# Shaping a minibinder against EspC

The target is the excreted virulence factor EspC (type VII ESX diderm) from Streptomyces sp. Ag109_O5-10.

Target sequence: MDMSSREIRMPLGEIVAVLQDLNEFVVSLDRLGSRQAAGTADEHTVVKFIADWDVARRLARARHVISVALDAQLSEEDNAEIDALCDQGHFYGTDGATSPSTDQSG

Starting minibinder, the first template: SEEYAYHLSKLQKYAAEGDARKFKRVLRMNFYTDINGDLWMVNSDHPSVKLSKEEKQQVLDAIEELKANQ

Backbone model:
């Protein structure tokens, strides 16, 4: 499958909702990083942010919305290829995993 | 719920077939585990639902069946 030529349609409202969540997380994490550098935050602060801002649920919902669109609009062969790409992740807690931050700039 | 029953039936089907790829897709699409280890179902049109102990055990049983059938 040529990913660059394929298009997936999603309701604009769903796209905007995901964008709002991602923007809130990115901005908040930047501010947490600044507080860490200033000595006014620590690892307990990050864990509390993840819990208080409901980050896990909001990310899982974003993943769900995208997955539903892919499942409904792509063939099983194409979805199998996407499954394989998703399995290539640098998942925390996997034996031998390295953090993506060591060389993952864009 | 109807949504949970549907997803569970898919997990059980793919576990019996030994289809790890489709099994993992159902999990990735519809479930997540929170920081406390509680399993939740993600829904399109209403808030996520925390699964009961019994429901979580059903999902864990399906995972064990998948492992047995690989």
């Amino acid at each position: 499958m040529d990913m660059s030529s394929r298009e997936i349609r999603m309701p604009l409202g769903e796209i905007v909702a995901v964008l709002q969540d991602l923007n809130e997380f990115v901005v908040s994490l930047d501010r947490l990083g600044s507080r860490q550098a200033a000595g006014t935050a620590d690892e307990h602060t990050v864990v509390k942010f993840i819990a208080d801002w409901d980050v896990a649920r909001r990310l899982a919902r974003a993943r769900h919305v995208i997955s539903v669109a892919l499942d409904a609009q792509l063939s099983e062969e194409d979805n199998a290829e996407i499954d394989a790409l998703c399995d290539q992740g640098h998942f925390y807690g996997t034996d031998g995993a390295t953090s993506p931050s060591t060389d993952q700039s864009g | 719920s109807e949504e949970y029953a549907y997803h569970l039936s898919k997990l059980q089907k793919y576990a019996a077939e030994g289809d790890a790829r489709k099994f993992k897709r159902v999990l990735r699409m519809n479930f997540y585990t929170d920081i406390n280890g509680d399993l939740w179902m993600v829904n399109s049109d209403h808030p996520s639902v925390k699964l009961s102990k019994e429901e979580k055990q059903q999902v864990l049983d399906a995972i064990e069946e998948l492992k047995a059938n690989q």

All structures and binding effects described here are inferred by computation, not observed in experiments.

## The second helix and its neighboring strands

The first candidate is Arg25→Lys + Met29→His + Asn30→Asp + Tyr32→Lys. On the binder's second helix, Arg25 forms salt bridges with target Asp71, Glu76 and Asp83, Met29 lies against Ser67, Val68 and Asp71, and Asn30 grazes His64. Tyr32, on the first strand, covers target Ala56, Arg57 and Ala60. For this set, the model expects binding to fall steeply. No reliable complex emerges, and the template stays. One possible cause is that Lys32 brings positive charge toward target Arg57.

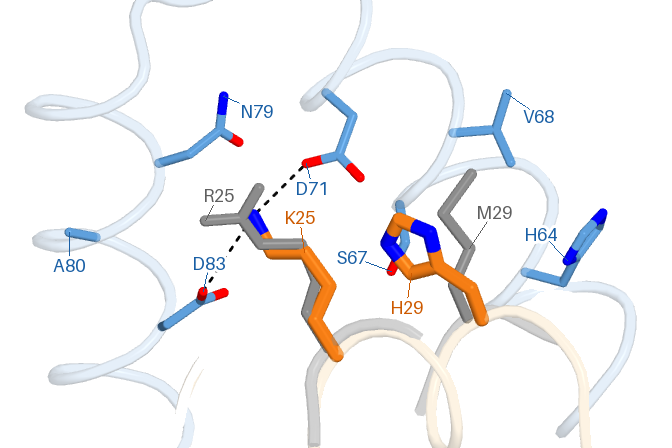
Arg25→Lys and Met29→His near target His64, Val68, Asp71 and Asp83, with old side chains gray, new ones orange and target residues blue. Dashes in these pictures mark polar contacts in a single prediction; only those that persist from model to model count as bonds in the text.

Next comes Arg21→Tyr + Tyr32→Gln. Binder Arg21, also on the second helix, pairs with target Glu76 and Asp83, while Tyr32 covers the Ala60 surface. If the binder takes on both, its engagement will likely be severely impaired. Its placement becomes uncertain, plausibly because a charge and an aromatic ring disappear together.

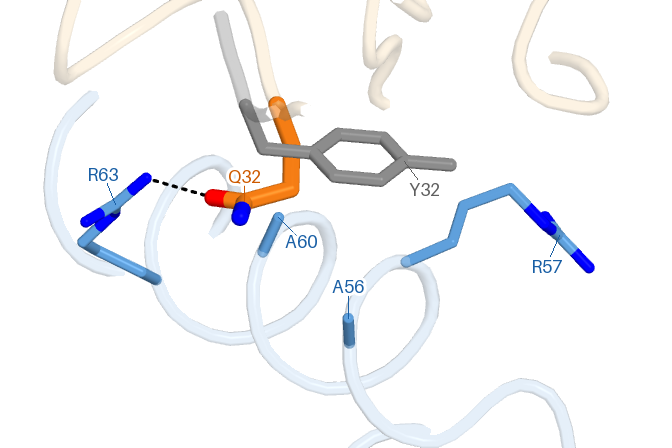
Tyr32→Gln beside target Ala56, Arg57 and Ala60.

Lys22→Arg + Lys24→Tyr changes a binder lysine resting on target Glu76 and another paired with Asp87. With these, the binder is predicted to hold the target less firmly, though the drop is milder than the previous ones. The binding mode is unresolved. Arginine keeps its charge, so losing the Asp87 pairing is the more natural suspect.

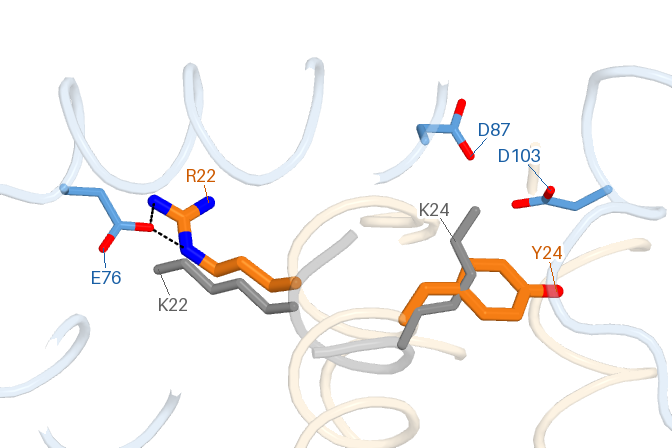
Lys22→Arg and Lys24→Tyr near target Glu76 and Asp87.

Arg21→Leu + Lys22→Tyr + Lys24→Gln + Arg28→Ile replaces basic residues facing target Glu76, Asp83 and Asp87. Binder Arg28 pairs with Asp83, lies against Arg63 and Cys86, and shares a backbone hydrogen bond with Arg63. The variant is annotated as strongly affinity-lowering in the prediction. It finds no dependable position, probably because neutral side chains cannot complement this acidic patch.

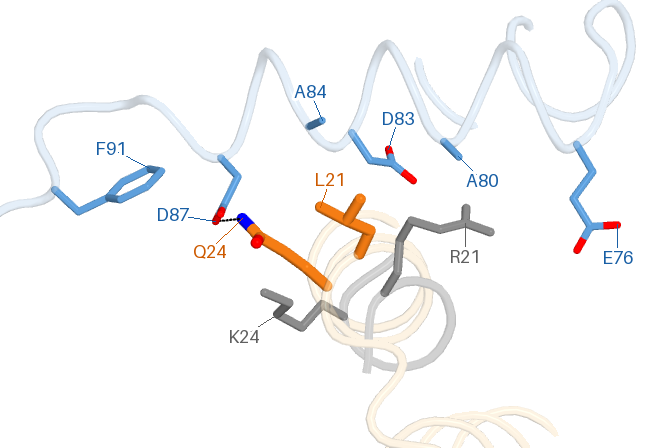
Arg21→Leu and Lys24→Gln near target Glu76, Asp83 and Asp87.

In Arg21→His + Lys22→Glu, both original binder residues contact target Glu76, and Arg21 also reaches Ala80 and Asp83. The model expects binding to fall sharply and cannot settle on a complex. Histidine is shorter and mostly neutral, while glutamate may be repelled by Glu76.

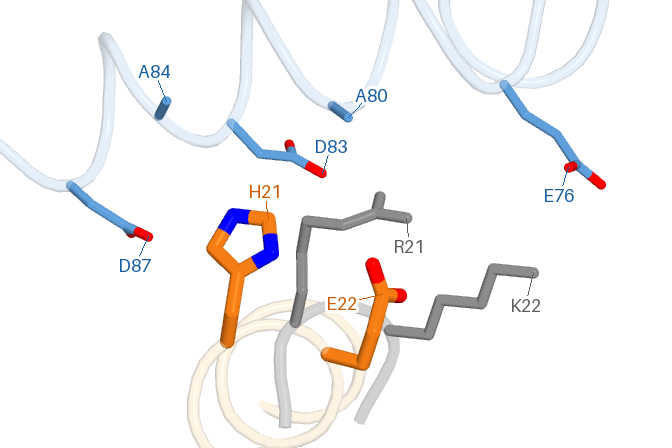
Arg21→His and Lys22→Glu near target Glu76, Ala80 and Asp83.

Lys22→His + Arg25→Thr + Ser44→Tyr alters the binder's contacts with target Asp71, Glu76 and Asp83, along with a loop serine hydrogen-bonded to Arg61 and His64. Engagement will likely be greatly impaired, and no trustworthy arrangement appears. Threonine cannot reproduce arginine's salt bridges, and tyrosine may crowd the loop.

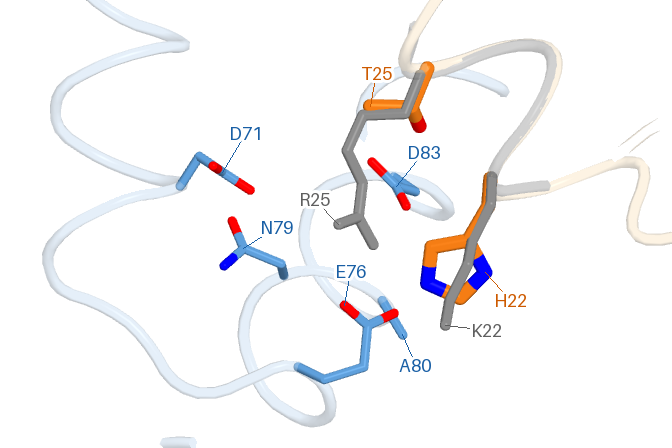
Arg25→Thr and Lys22→His, laid onto the template's pose, near target Asp71, Glu76 and Asp83.

Lys22→Tyr + Arg28→Tyr puts rings where the binder meets target Glu76 and the Arg63, Asp83 and Cys86 cluster. With this pair, the binder is predicted to hold the target far less firmly. Docking is uncertain, which suggests that aromatic bulk does not make up for the missing positive charges.

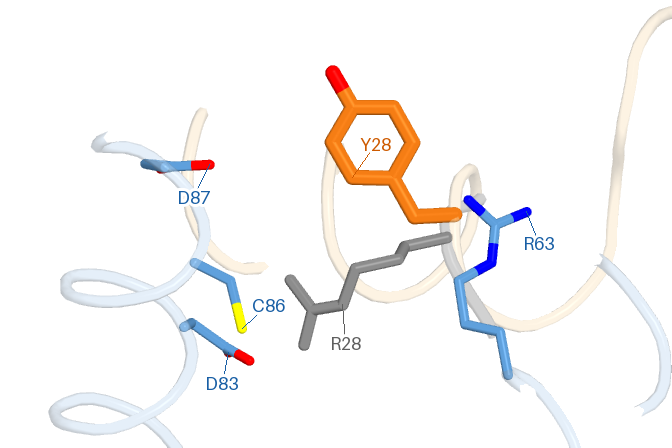
Arg28→Tyr beside target Arg63, Asp83 and Cys86.

## The surface around Ala60 and His64

Tyr32→His + Asn43→His changes the binder's ring over target Ala56, Arg57 and Ala60 and a second-strand residue with a backbone hydrogen bond to Arg61. The prediction marks this variant as strongly affinity-lowering. It yields no convincing complex, perhaps because the smaller, more polar histidine covers the alanines poorly.

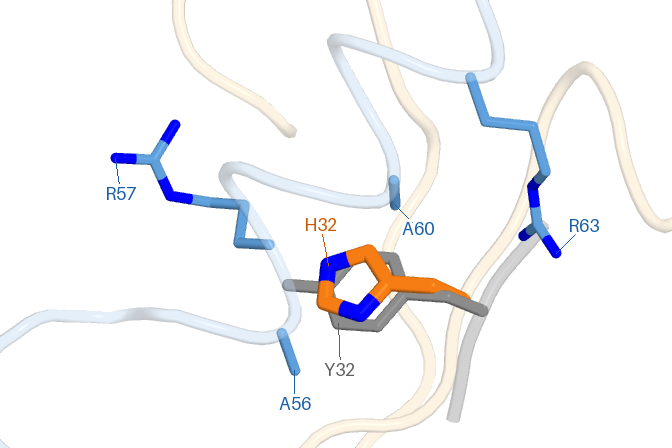
Tyr32→His beside target Ala56, Arg57 and Ala60.

The next candidate is Met29→Lys + His46→Leu. Binder Met29 lies across target Ser67, Val68 and Asp71 and shares a backbone hydrogen bond with His64; His46, on the third strand, shares one with Arg61. For this pair, the model expects binding to rise, and the candidate becomes the template.

Lys29 keeps methionine's contacts, leans on His64 and adds a salt bridge to Asp71. Lysine probably suits the site because its hydrocarbon stem covers Val68 while its tip reaches the acid. Leu46 has no persistent target contact. Elsewhere, binder Ile35 now meets target Val47 and Ile50, while Ser44 loses its bond to His64. Neither substitution is tested alone, so the credit is shared.

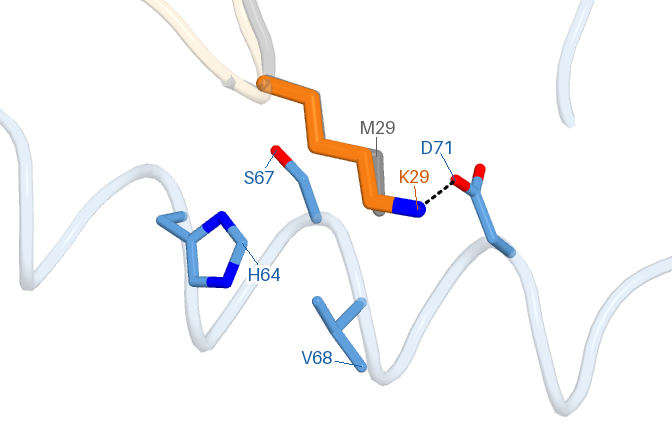
Met29→Lys beside target His64, Ser67, Val68 and Asp71.

Lys22→Glu + Tyr32→Asp + Val42→Ser follows. Binder Lys22 now only brushes target Glu76, while Tyr32 and the second-strand Val42 both rest on Ala60, with Val42 also against His64. If the binder takes these on, engagement will likely be badly impaired. The model cannot place it reliably, possibly because small polar groups strip the nonpolar cover from Ala60.

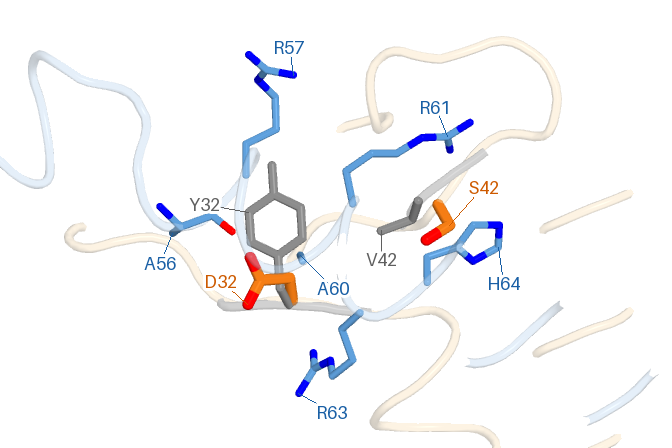
Tyr32→Asp and Val42→Ser, laid onto the template's pose, near target Arg57, Ala60 and His64.

In Leu27→Met + Asn30→Asp + Val42→Ile + Asn43→Lys, binder Leu27 and Asn30 graze target Arg63 and His64, respectively. Val42 rests on Ala60 and His64, and Asn43 has its backbone bond to Arg61. With this set, the binder is predicted to hold the target more firmly, making it the new template.

Ile42 extends its contact to Arg61, Lys43 retains the backbone bond, and Met27 and Asp30 remain peripheral. A slightly larger nonpolar residue at 42 may fit better, although its contribution is not isolated. Asp30 also appeared in the first candidate, a reminder that a poor combination can contain an acceptable substitution.

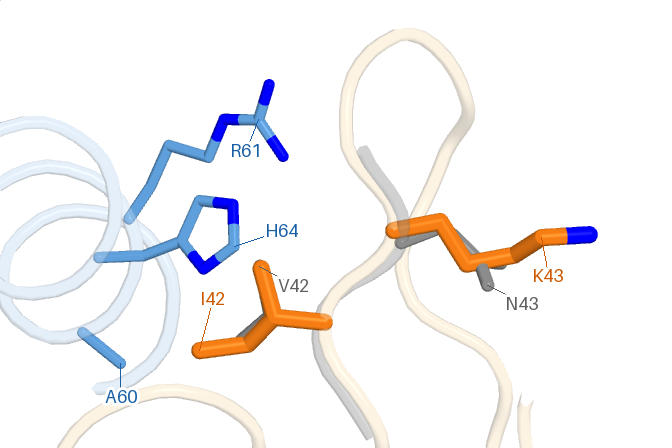
Val42→Ile and Asn43→Lys beside target Ala60, Arg61 and His64.

Asp30→Asn + Asp45→Trp changes binder residues that lightly touch target His64 and Arg61, respectively. This variant is annotated as heavily affinity-lowering in the model, with no dependable binding mode. Earlier templates accommodate Asn30, so suspicion falls on the bulky loop tryptophan or on losing negative charge near Arg61.

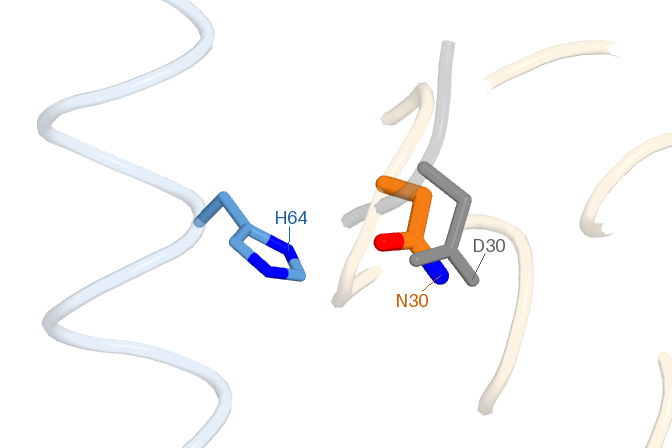
Asp30→Asn beside target His64.

## The Asp83 patch and the binder's framework

Lys22→Arg + Arg28→Glu pairs a marginal binder contact at target Glu76 with the arginine that meets Arg63, Asp83 and Cys86. The model expects binding to fall substantially. Arg22 gains a salt bridge to Glu76, but Glu28 keeps only the backbone bond to Arg63. Binder Arg25 switches from Glu76 to Asp71, and Lys29 leaves Val68. Placing an acid near Asp83 probably costs more than the new pairing returns.

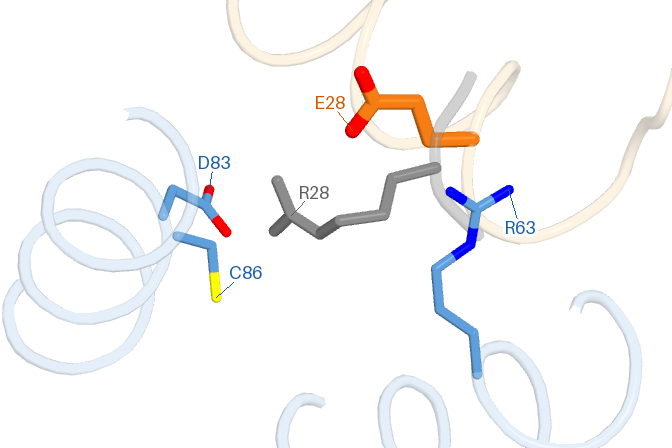
Arg28→Glu beside target Arg63, Asp83 and Cys86.

Arg21→Tyr + Phe31→Glu replaces the binder arginine paired with target Glu76 and Asp83 and a first-strand residue with a backbone bond to Arg63. Engagement will likely be severely impaired, and the complex is poorly defined. Tyrosine cannot form those salt bridges, and exchanging phenylalanine for a charge might also disturb the binder's fold.

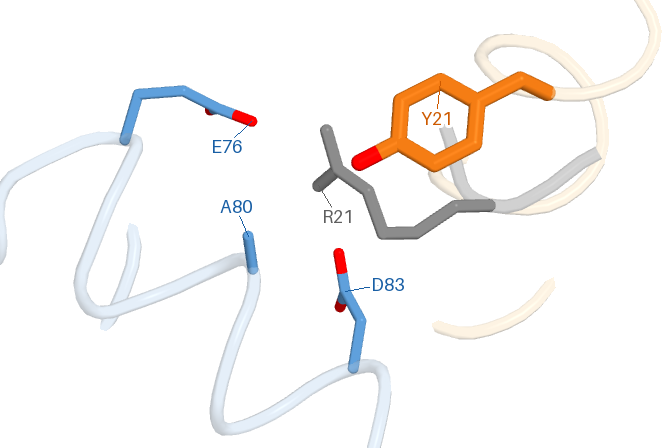
Arg21→Tyr, laid onto the template's pose, near target Glu76, Ala80 and Asp83.

Tyr4→Phe + His7→Asn + Pro47→Thr alters the binder's first helix and third strand, at positions without lasting target contacts. With these, the binder is predicted to hold the target more firmly, and they are carried into the template.

The new residues also stay clear of the target. However, binder Asp30 gains a hydrogen bond to target His64 and Leu46 settles against Val65, while Lys43 loses its backbone bond to Arg61. Direct contacts do not explain the gain; a subtle adjustment of the fold is one possibility.

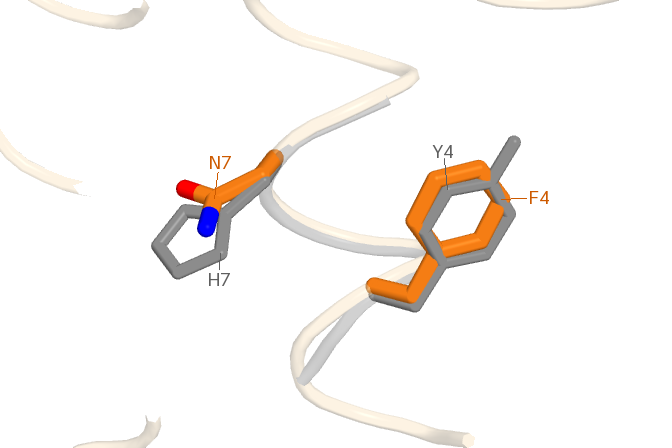
Tyr4→Phe and His7→Asn, with no target residue close enough to be drawn.

Arg28→Tyr + Phe31→Tyr changes binder residues that both share backbone bonds with target Arg63, with Arg28 also engaging Asp83 and Cys86. The prediction labels this variant strongly affinity-lowering. Tyr28 keeps its Arg63 contacts but loses Asp83 and Cys86, and Tyr31 only skims Arg63. Binder Arg25 trades Glu76 for Asp71 and Asn79. The lost charge at 28 is again a likely contributor.

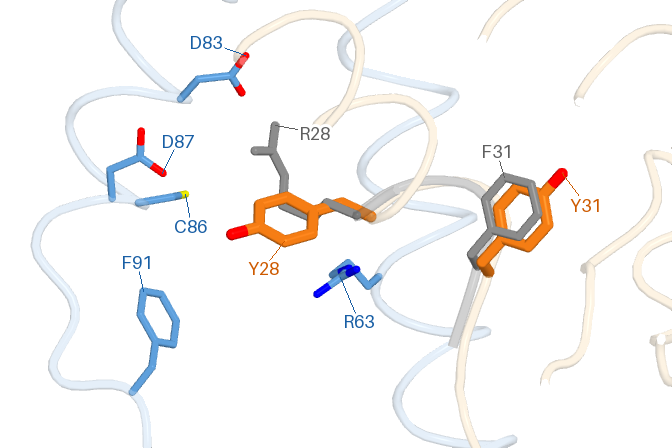
Arg28→Tyr and Phe31→Tyr near target Arg63, Asp83 and Cys86.

In Arg21→Lys + Tyr32→Thr + Asp34→Glu, binder Arg21 bridges target Glu76 and Asp83, Tyr32 covers Ala56, Arg57 and Ala60, and Asp34 grazes Ala56. The model expects binding to fall steeply and gives no reliable placement. Although the charges are conserved, lysine lacks arginine's broad hydrogen-bonding tip, and threonine offers much less surface than tyrosine.

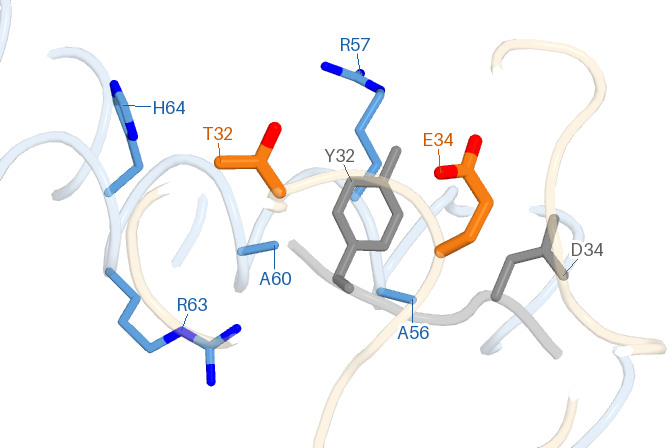
Tyr32→Thr and Asp34→Glu, laid onto the template's pose, near target Ala56, Arg57 and Ala60.

Arg25→Lys + Arg28→Ile + Lys50→Arg changes binder arginines that converge on target Asp83, plus a third-strand lysine with no steady contact. If the binder takes these on, engagement will likely be greatly impaired. Lys25 pairs with Asp83 but loses Glu76, Ile28 retains only the Arg63 contacts, and Arg50 stays off the target. The thinner salt-bridge network probably explains the drop.

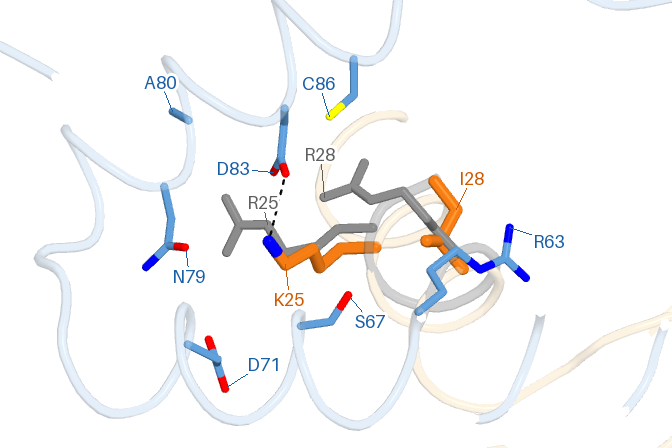
Arg25→Lys and Arg28→Ile near target Arg63, Asp83 and Cys86.

## The assembled interface

The best design carries Tyr4→Phe + His7→Asn + Leu27→Met + Met29→Lys + Asn30→Asp + Val42→Ile + Asn43→Lys + His46→Leu + Pro47→Thr. It is predicted to bind far better than the starting minibinder, with a confidently modelled interface.

Final sequence: SEEFAYNLSKLQKYAAEGDARKFKRVMRKDFYTDINGDLWMIKSDLTSVKLSKEEKQQVLDAIEELKANQ

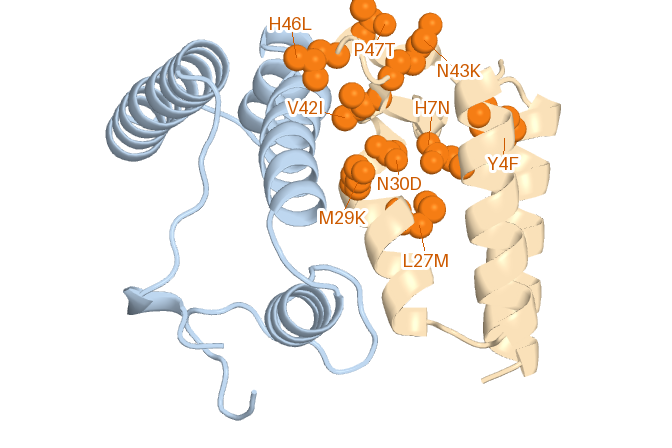
The final complex, with the target pale blue, the binder pale orange and side chains that differ from the start as orange spheres.

The predictions favor arginines at binder positions 21, 25 and 28, converging on target Asp83, with Arg21 and Arg25 also pairing with Glu76. At 29 they favor lysine, whose stem lies on Val68 and whose charge reaches Asp71. Next to it, Asp30 hydrogen-bonds to His64, and backbone bonds tie binder residues 28, 29 and 31 to target Arg63 and His64.

The rest of the interface favors aromatic and nonpolar cover: binder Tyr32 over target Ala56, Arg57 and Ala60, Ile42 against Ala60 and His64, Ile35 on Val47, Ile50 and Ala51, and Leu46 on Val65. Binder Ser48 adds a contact with Arg57.

The predictions disfavor neutral or acidic replacements facing the Asp83 patch, and small or charged residues in place of Tyr32. Even candidates that exchange Arg21 or Arg25 for lysine fare poorly. Because every candidate combines substitutions, these preferences are patterns across designs rather than isolated effects.